# A minibinder against a HigA-family antidote protein

The starting design was a helical minibinder of 75 residues, set against a HigA-family addiction module antidote protein from an unclassified Duganella. All structures and binding effects described here were computed, not measured.

Target, possibly one domain of the protein: MPRHPGEILREEFLAPLGMKPYALSKALHVAPSHINGILTEKRAITADTALRLARCFGGDPQSWLNLQQAYDLKMAAKAA

Starting binder: SVEELIATPEGAEAYLRAIGQKRKDQMNELRDLLGRVPDSEERERLAKELEEVQNTNIVSEIREMREVLKKAAAQ

Predicted starting complex, target first:
Amino acid sequence: MPRHPGEILREEFLAPLGMKPYALSKALHVAPSHINGILTEKRAITADTALRLARCFGGDPQSWLNLQQAYDLKMAAKAA
Amino acid sequence: SVEELIATPEGAEAYLRAIGQKRKDQMNELRDLLGRVPDSEERERLAKELEEVQNTNIVSEIREMREVLKKAAAQ
């Protein structure tokens, strides 16, 4: 089962870097509630957020969107 | 290619994990370089600058800080 991008962000970025959610929100120039929604897996990563994450951490922003799409498809299939 | 790798959810996860690990390794390197700066006043000043880089975690700022720390550590 694909993981929500928020799990990846928590476990592969914030935890290893010792970075708090509030600091991430400031680095991305988005509201803290936006970040908390993603980290609690209640909010999807949008194209705008993916671009901001890539500017901050590097890498291809498409990776976040591909992961989100796979998660959304899996969840939609389960609800059907 | 990166496009091919991230086309699957497993590949996208692995790609992102590698990015996160690379940033962690870079931060560890910066802290190690900072510890090698011989002048205590310069080391303390650079520690504050490094803290700001850690707070923003912007790739270009990491690269710049690395060069500054390498020069300071080589003195």

The binder's second helix supplied most of the interface. Its L16 lay against target I8, F13, S63 and W64, and its I19 against target F13 and F57. Binder E13 formed a salt bridge with target R3, while binder Y15 and R23 hydrogen-bonded to the backbones of target D60 and F57, respectively.

From the first helix, I6 rested on target D60, Q62 and S63. Farther along the binder, loop residue N57 touched target M19 and F57, and V59, in the fourth helix, shared a backbone hydrogen bond with target C56. This was the first working design.

## L to Y at position 16, K to Q at position 24

In this model, Y16 and Q24 appeared to leave the binder far worse at binding. The variant could not be placed reliably, so its contacts are unknown. Binder K24 had touched target P16, and binder L16 had occupied a largely hydrophobic site that may not accommodate tyrosine's ring and hydroxyl.

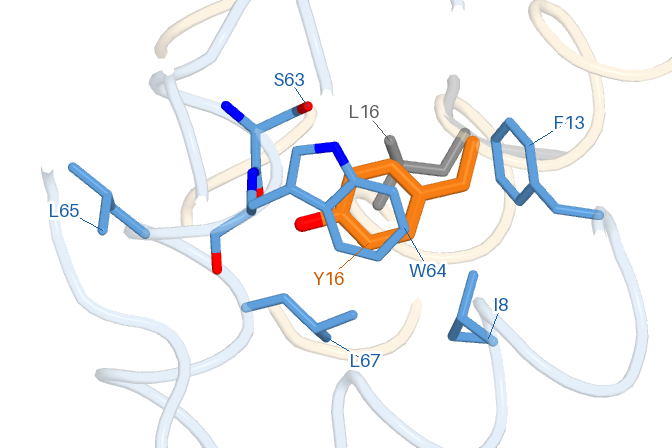
L to Y at position 16, laid onto the earlier pose near target I8, F13 and W64, with the old side chain gray, the new one orange and target residues blue. Throughout, dashed lines are the polar contacts of just the one model drawn; a bond that most other predictions lack is treated as absent in the text.

## V to A at position 2, Y to E at position 15

Predicted binding with A2 and E15 was impaired. Position 2 lost only a glancing contact with target D60. Binder E15 kept the hydrogen bond to that residue's backbone and added one to target S63, but the tyrosine's packing on target G59, D60 and S63 disappeared. The extra bond apparently could not replace a broad aromatic surface.

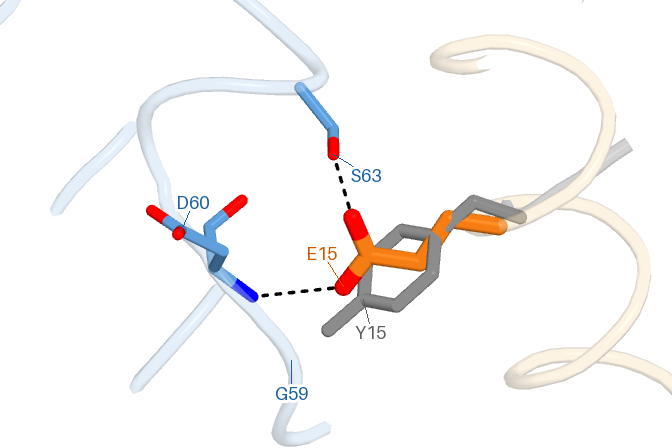
Y to E at position 15, beside target G59, D60 and S63.

## A to Y at position 12, L to S at position 16

With Y12 and S16, the modelled binder held the target far less firmly. No dependable pose emerged. Serine probably left the leucine's hydrophobic site underfilled, while tyrosine may have crowded target S63 and L67, which alanine had just brushed.

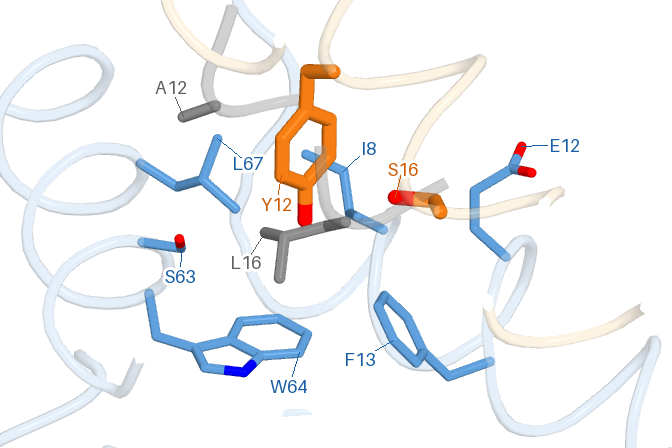
L to S at position 16 and A to Y at position 12, near target F13, S63, W64 and L67.

## P to N at position 9, A to L at position 12, I to G at position 19

In silico, affinity with N9, L12 and G19 fell far below that of the working design, and the binder's placement became uncertain. Binder P9 had rested on target A70, and binder I19 on target F13 and F57. Glycine offers those rings no side chain and tends to loosen helices, though any of these mutations could have contributed.

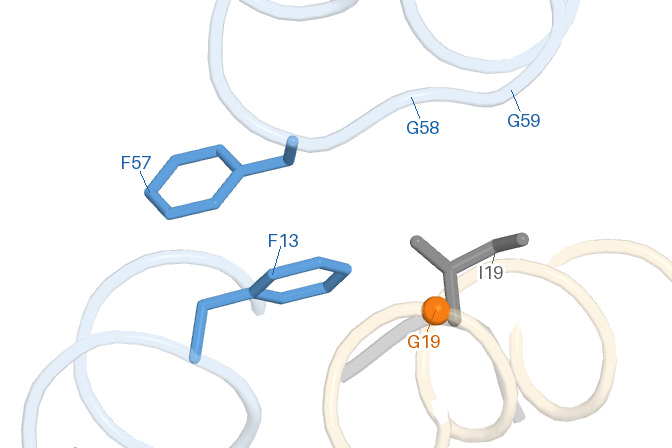
I to G at position 19, near target F13 and F57.

## E to S at position 13, I to M at position 19

With S13 and M19, the computed association seemed to deteriorate sharply. Short, neutral serine gave up the salt bridge to target R3 and only grazed target I8 and L67. Methionine still reached target F13 but exchanged target F57 for G59. The lost charge pair is a plausible cause, although it was not tested separately.

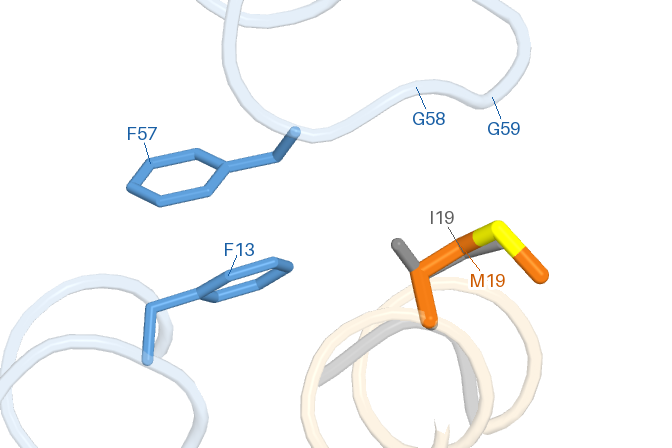
I to M at position 19, near target F13, F57 and G59.

## I to L at position 6, L to F at position 16

The predicted interface with L6 and F16 was likely far worse than the working design's. No reliable pose remained to compare with the old contacts. Both mutations preserved hydrophobic character, which suggests that shape also mattered, either along target Q62 and S63 or beside target F13 and W64.

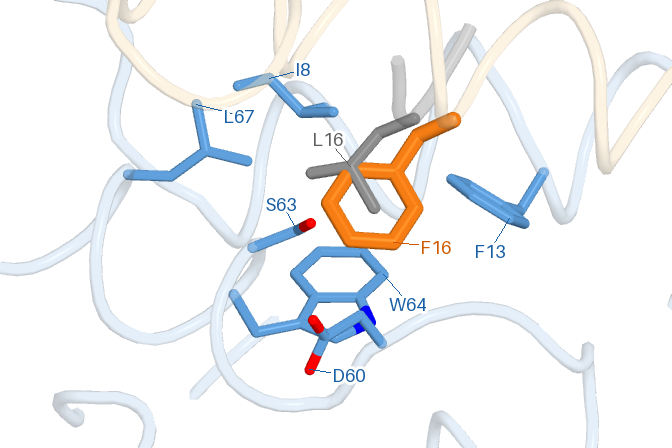
L to F at position 16, among target I8, F13, W64 and L67.

## G to A at position 20, E to A at position 61

The model suggested that A20 and A61 made the binder better at binding. In the second helix, G20 had scarcely reached the target, whereas alanine's methyl group settled against target F13. Alanine also favors helices more than glycine does. Position 61 made no lasting contact before or after, but an indirect contribution remains possible. Both mutations entered the working design.

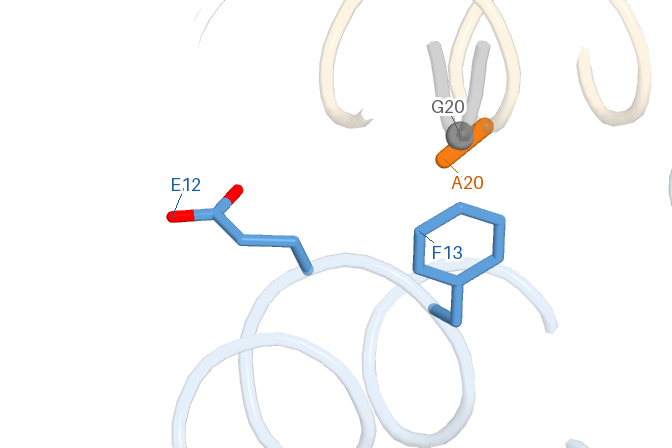
G to A at position 20, beside target E12 and F13.

## E to K at position 51, T to M at position 56, N to P at position 57

Computed binding with K51, M56 and P57 was improved. Position 57 moved from target M19 and F57 to target A27, and neighboring binder I58 gained a backbone hydrogen bond with target C56. Proline restricts backbone rotation and may have shaped the loop for that pairing. Position 56 still touched only lightly, and position 51 had no regular partner. All three mutations were carried forward.

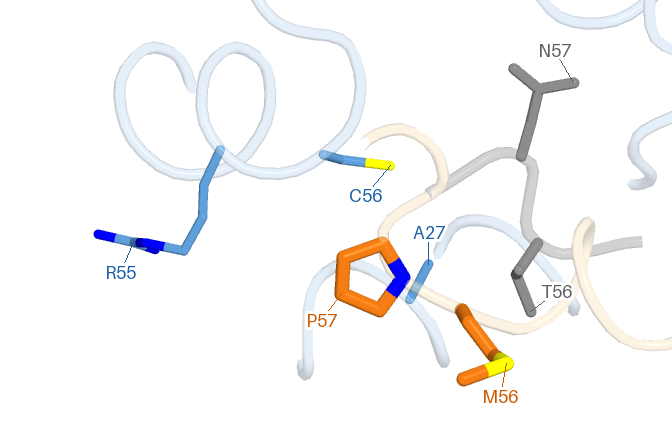
N to P at position 57 and T to M at position 56, near target A27 and C56, with the old binder laid onto the new pose.

## A to G at position 20, M to L at position 56

With G20 and L56, the binder was predicted to hold the target about as firmly. Glycine loosened the contact with target E12 and F13, and position 56 stayed peripheral. New contacts from binder K24 and Q54 may have compensated. This cautions against crediting A20 alone for the earlier gain. The working design kept A20 and M56.

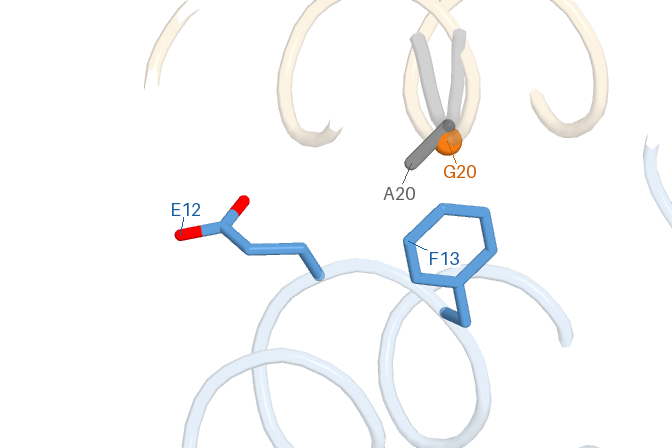
A to G at position 20, beside target E12 and F13.

## I to D at position 6, I to S at position 19, A to R at position 20

Calculated affinity with D6, S19 and R20 declined steeply. Aspartate hydrogen-bonded to target S63 and N66, and arginine to the backbone of target E12. However, serine lost the packing on target F13, the pose shifted, and binder Y15 lost its bond to target D60. New polar contacts seemingly did not pay for disturbing the helix's hydrophobic face.

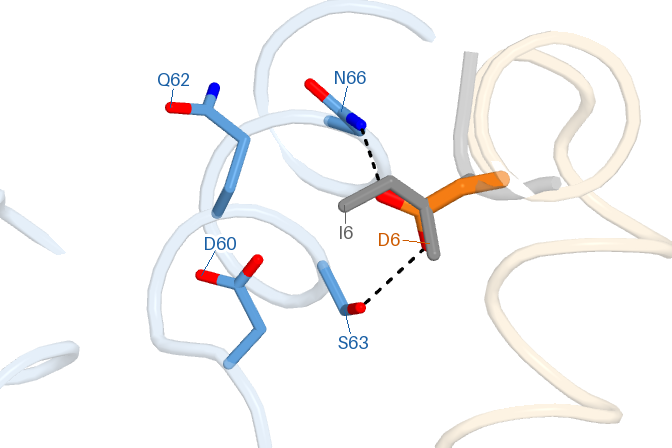
I to D at position 6, near target D60, Q62, S63 and N66.

## P to R at position 57, V to S at position 59

With R57 and S59, the modelled association seemed to weaken greatly. Arginine reached target M19 and the backbone of target L17, but binder positions 58 and 59 both lost their backbone bonds to target C56. Serine also gave up valine's packing on target F57. Those losses probably outweighed the additions.

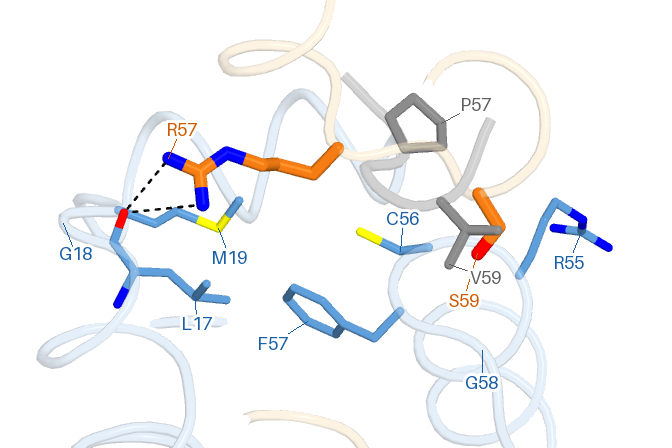
P to R at position 57 and V to S at position 59, near target L17, M19, C56 and F57.

## A to K at position 12, L to G at position 16, M to L at position 56

The interface with K12, G16 and L56 was expected to be much poorer than the working design's, and no trustworthy pose was found. Binder L56 had already appeared in a tolerated variant, so suspicion falls on the second helix. Glycine removed the side chain facing target F13 and W64, while lysine put bulk and charge where alanine had met target S63 and L67.

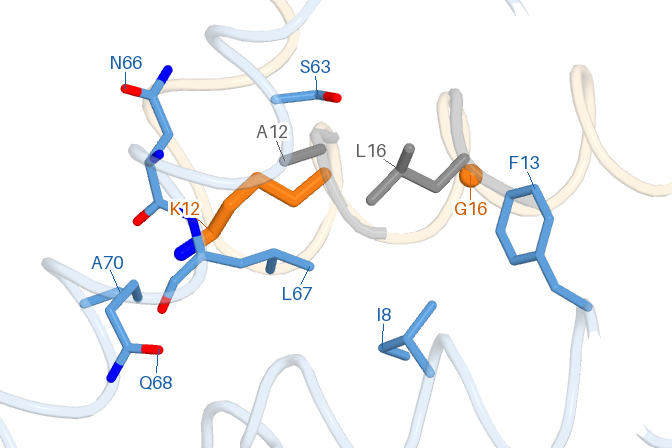
L to G at position 16 and A to K at position 12, laid onto the earlier pose near target I8, F13, S63 and L67.

## E to L at position 13, P to W at position 57

In the model, L13 and W57 appeared to make a far weaker binder. Leucine still touched target I8 but could not pair with the charge of target R3. Tryptophan covered target L17, M19 and F57, yet both backbone bonds to target C56 vanished. Added hydrophobic surface apparently could not substitute for these specific interactions.

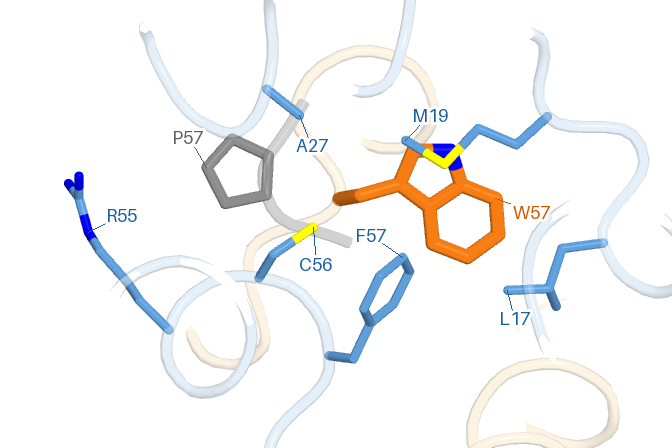
P to W at position 57, near target L17, M19, C56 and F57.

## A to L at position 12, E to Q at position 13, I to R at position 58

Predicted binding with L12, Q13 and R58 was severely impaired. The binder shifted, bringing its L12 to target K26 and leaving its Q13 without a stable partner. Binder I58 had nestled against target L17, C56 and F57, whereas arginine lay on target I8, E12 and F13, near the like charge of target R3. Losing both a salt bridge and a hydrophobic anchor may explain the move.

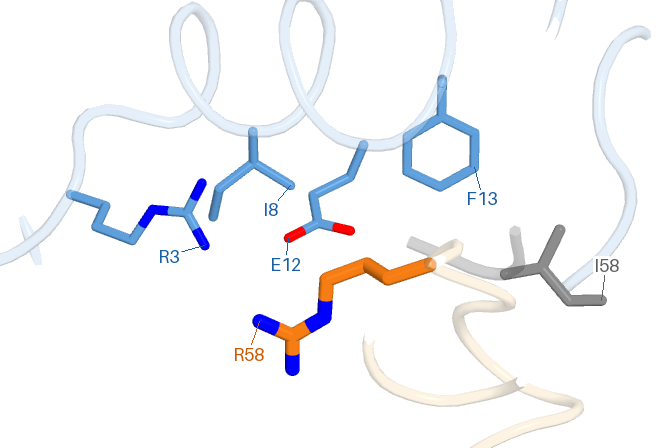
I to R at position 58, near target R3, I8, E12 and F13, with the old binder laid onto the new pose.

## Q to E at position 54, P to G at position 57, V to P at position 59

With E54, G57 and P59, the binder held the target less firmly in the prediction. Position 54 remained marginal, and glycine lost the contact with target A27. Both backbone bonds to target C56 disappeared again, although binder R23 gained a bond there. Glycine's flexibility and proline's missing amide hydrogen could each have disrupted the pairing.

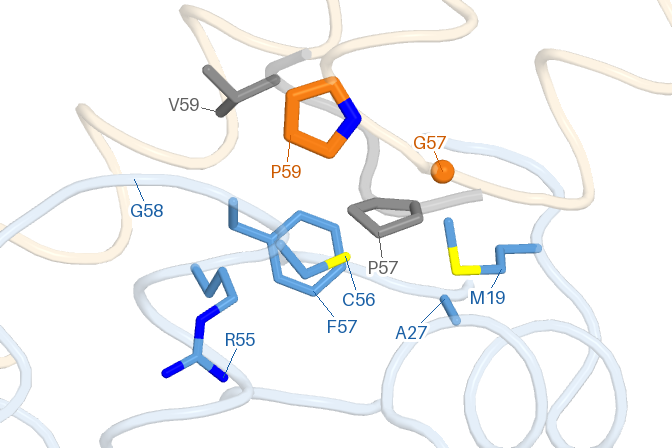
V to P at position 59 and P to G at position 57, near target A27, C56 and F57.

## R to Y at position 17, I to Y at position 19

In silico, affinity with Y17 and Y19 dropped far below the working design's. Binder Y17 replaced a like-charge approach to target R3 with a hydrogen bond but sacrificed a salt bridge to target E12. Binder Y19 lay on target G58 and G59 and no longer packed against target F13. Either loss could have mattered.

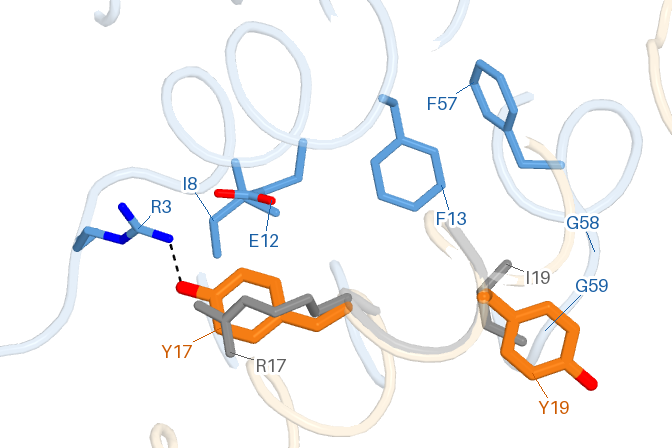
I to Y at position 19 and R to Y at position 17, near target R3, E12, F13 and G59.

## P to S at position 38, Q to E at position 54

With S38 and E54, the predicted association seemed to improve. Loop position 38 had no persistent target contact in either form, and position 54, in the third helix, went from skimming several residues to skimming only target A23. The contacts do not explain the gain. Both mutations were kept.

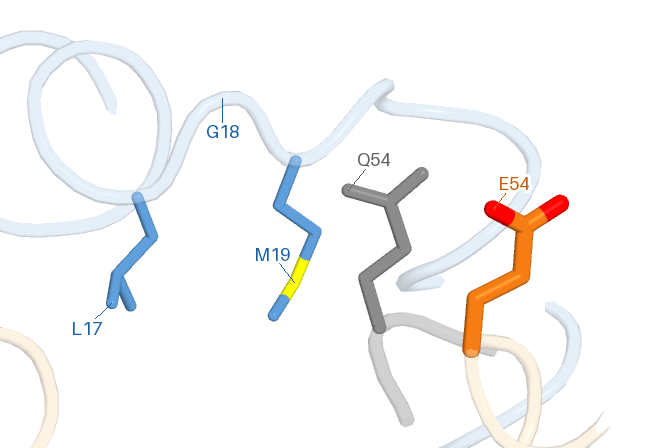
Q to E at position 54, near target L17, G18 and M19.

## The final design

That last variant was the best overall, with a confidently modelled interface and far better predicted binding than the start. It carried the new residues A20, S38, K51, E54, M56, P57 and A61.

Final binder: SVEELIATPEGAEAYLRAIAQKRKDQMNELRDLLGRVSDSEERERLAKELKEVENMPIVSAIREMREVLKKAAAQ

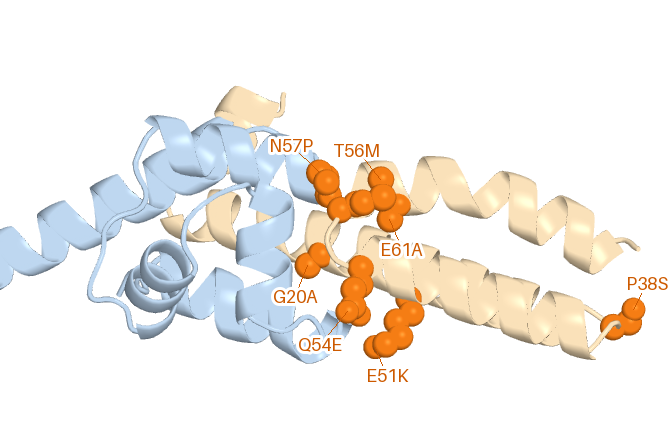
The whole final complex, with the target pale blue, the binder pale orange and side chains that differ from the start as orange spheres.

## What this target wants from a binder

Because mutations always came in groups, preferences at single positions are inferences. The predictions favor a second helix with medium-sized aliphatic side chains: L16 against target I8, F13 and W64, and I19 against target F13 and F57. Every variant replacing either fared far worse. Around them, the favored binder has a small A12, an acidic E13 facing target R3, an aromatic Y15 over target G59 and D60, and a basic R17 facing target E12. It also retains I6 beside target Q62 and S63, while alanine or glycine appears acceptable at position 20.

At the other patch, the predictions favor P57 followed by hydrophobic I58 and V59, whose backbones pair with target C56 and whose side chains cover target F57. They argue against bulk at position 12, removing the charge at position 13, reshaping positions 16 and 19, and trading that backbone pairing for new side-chain contacts.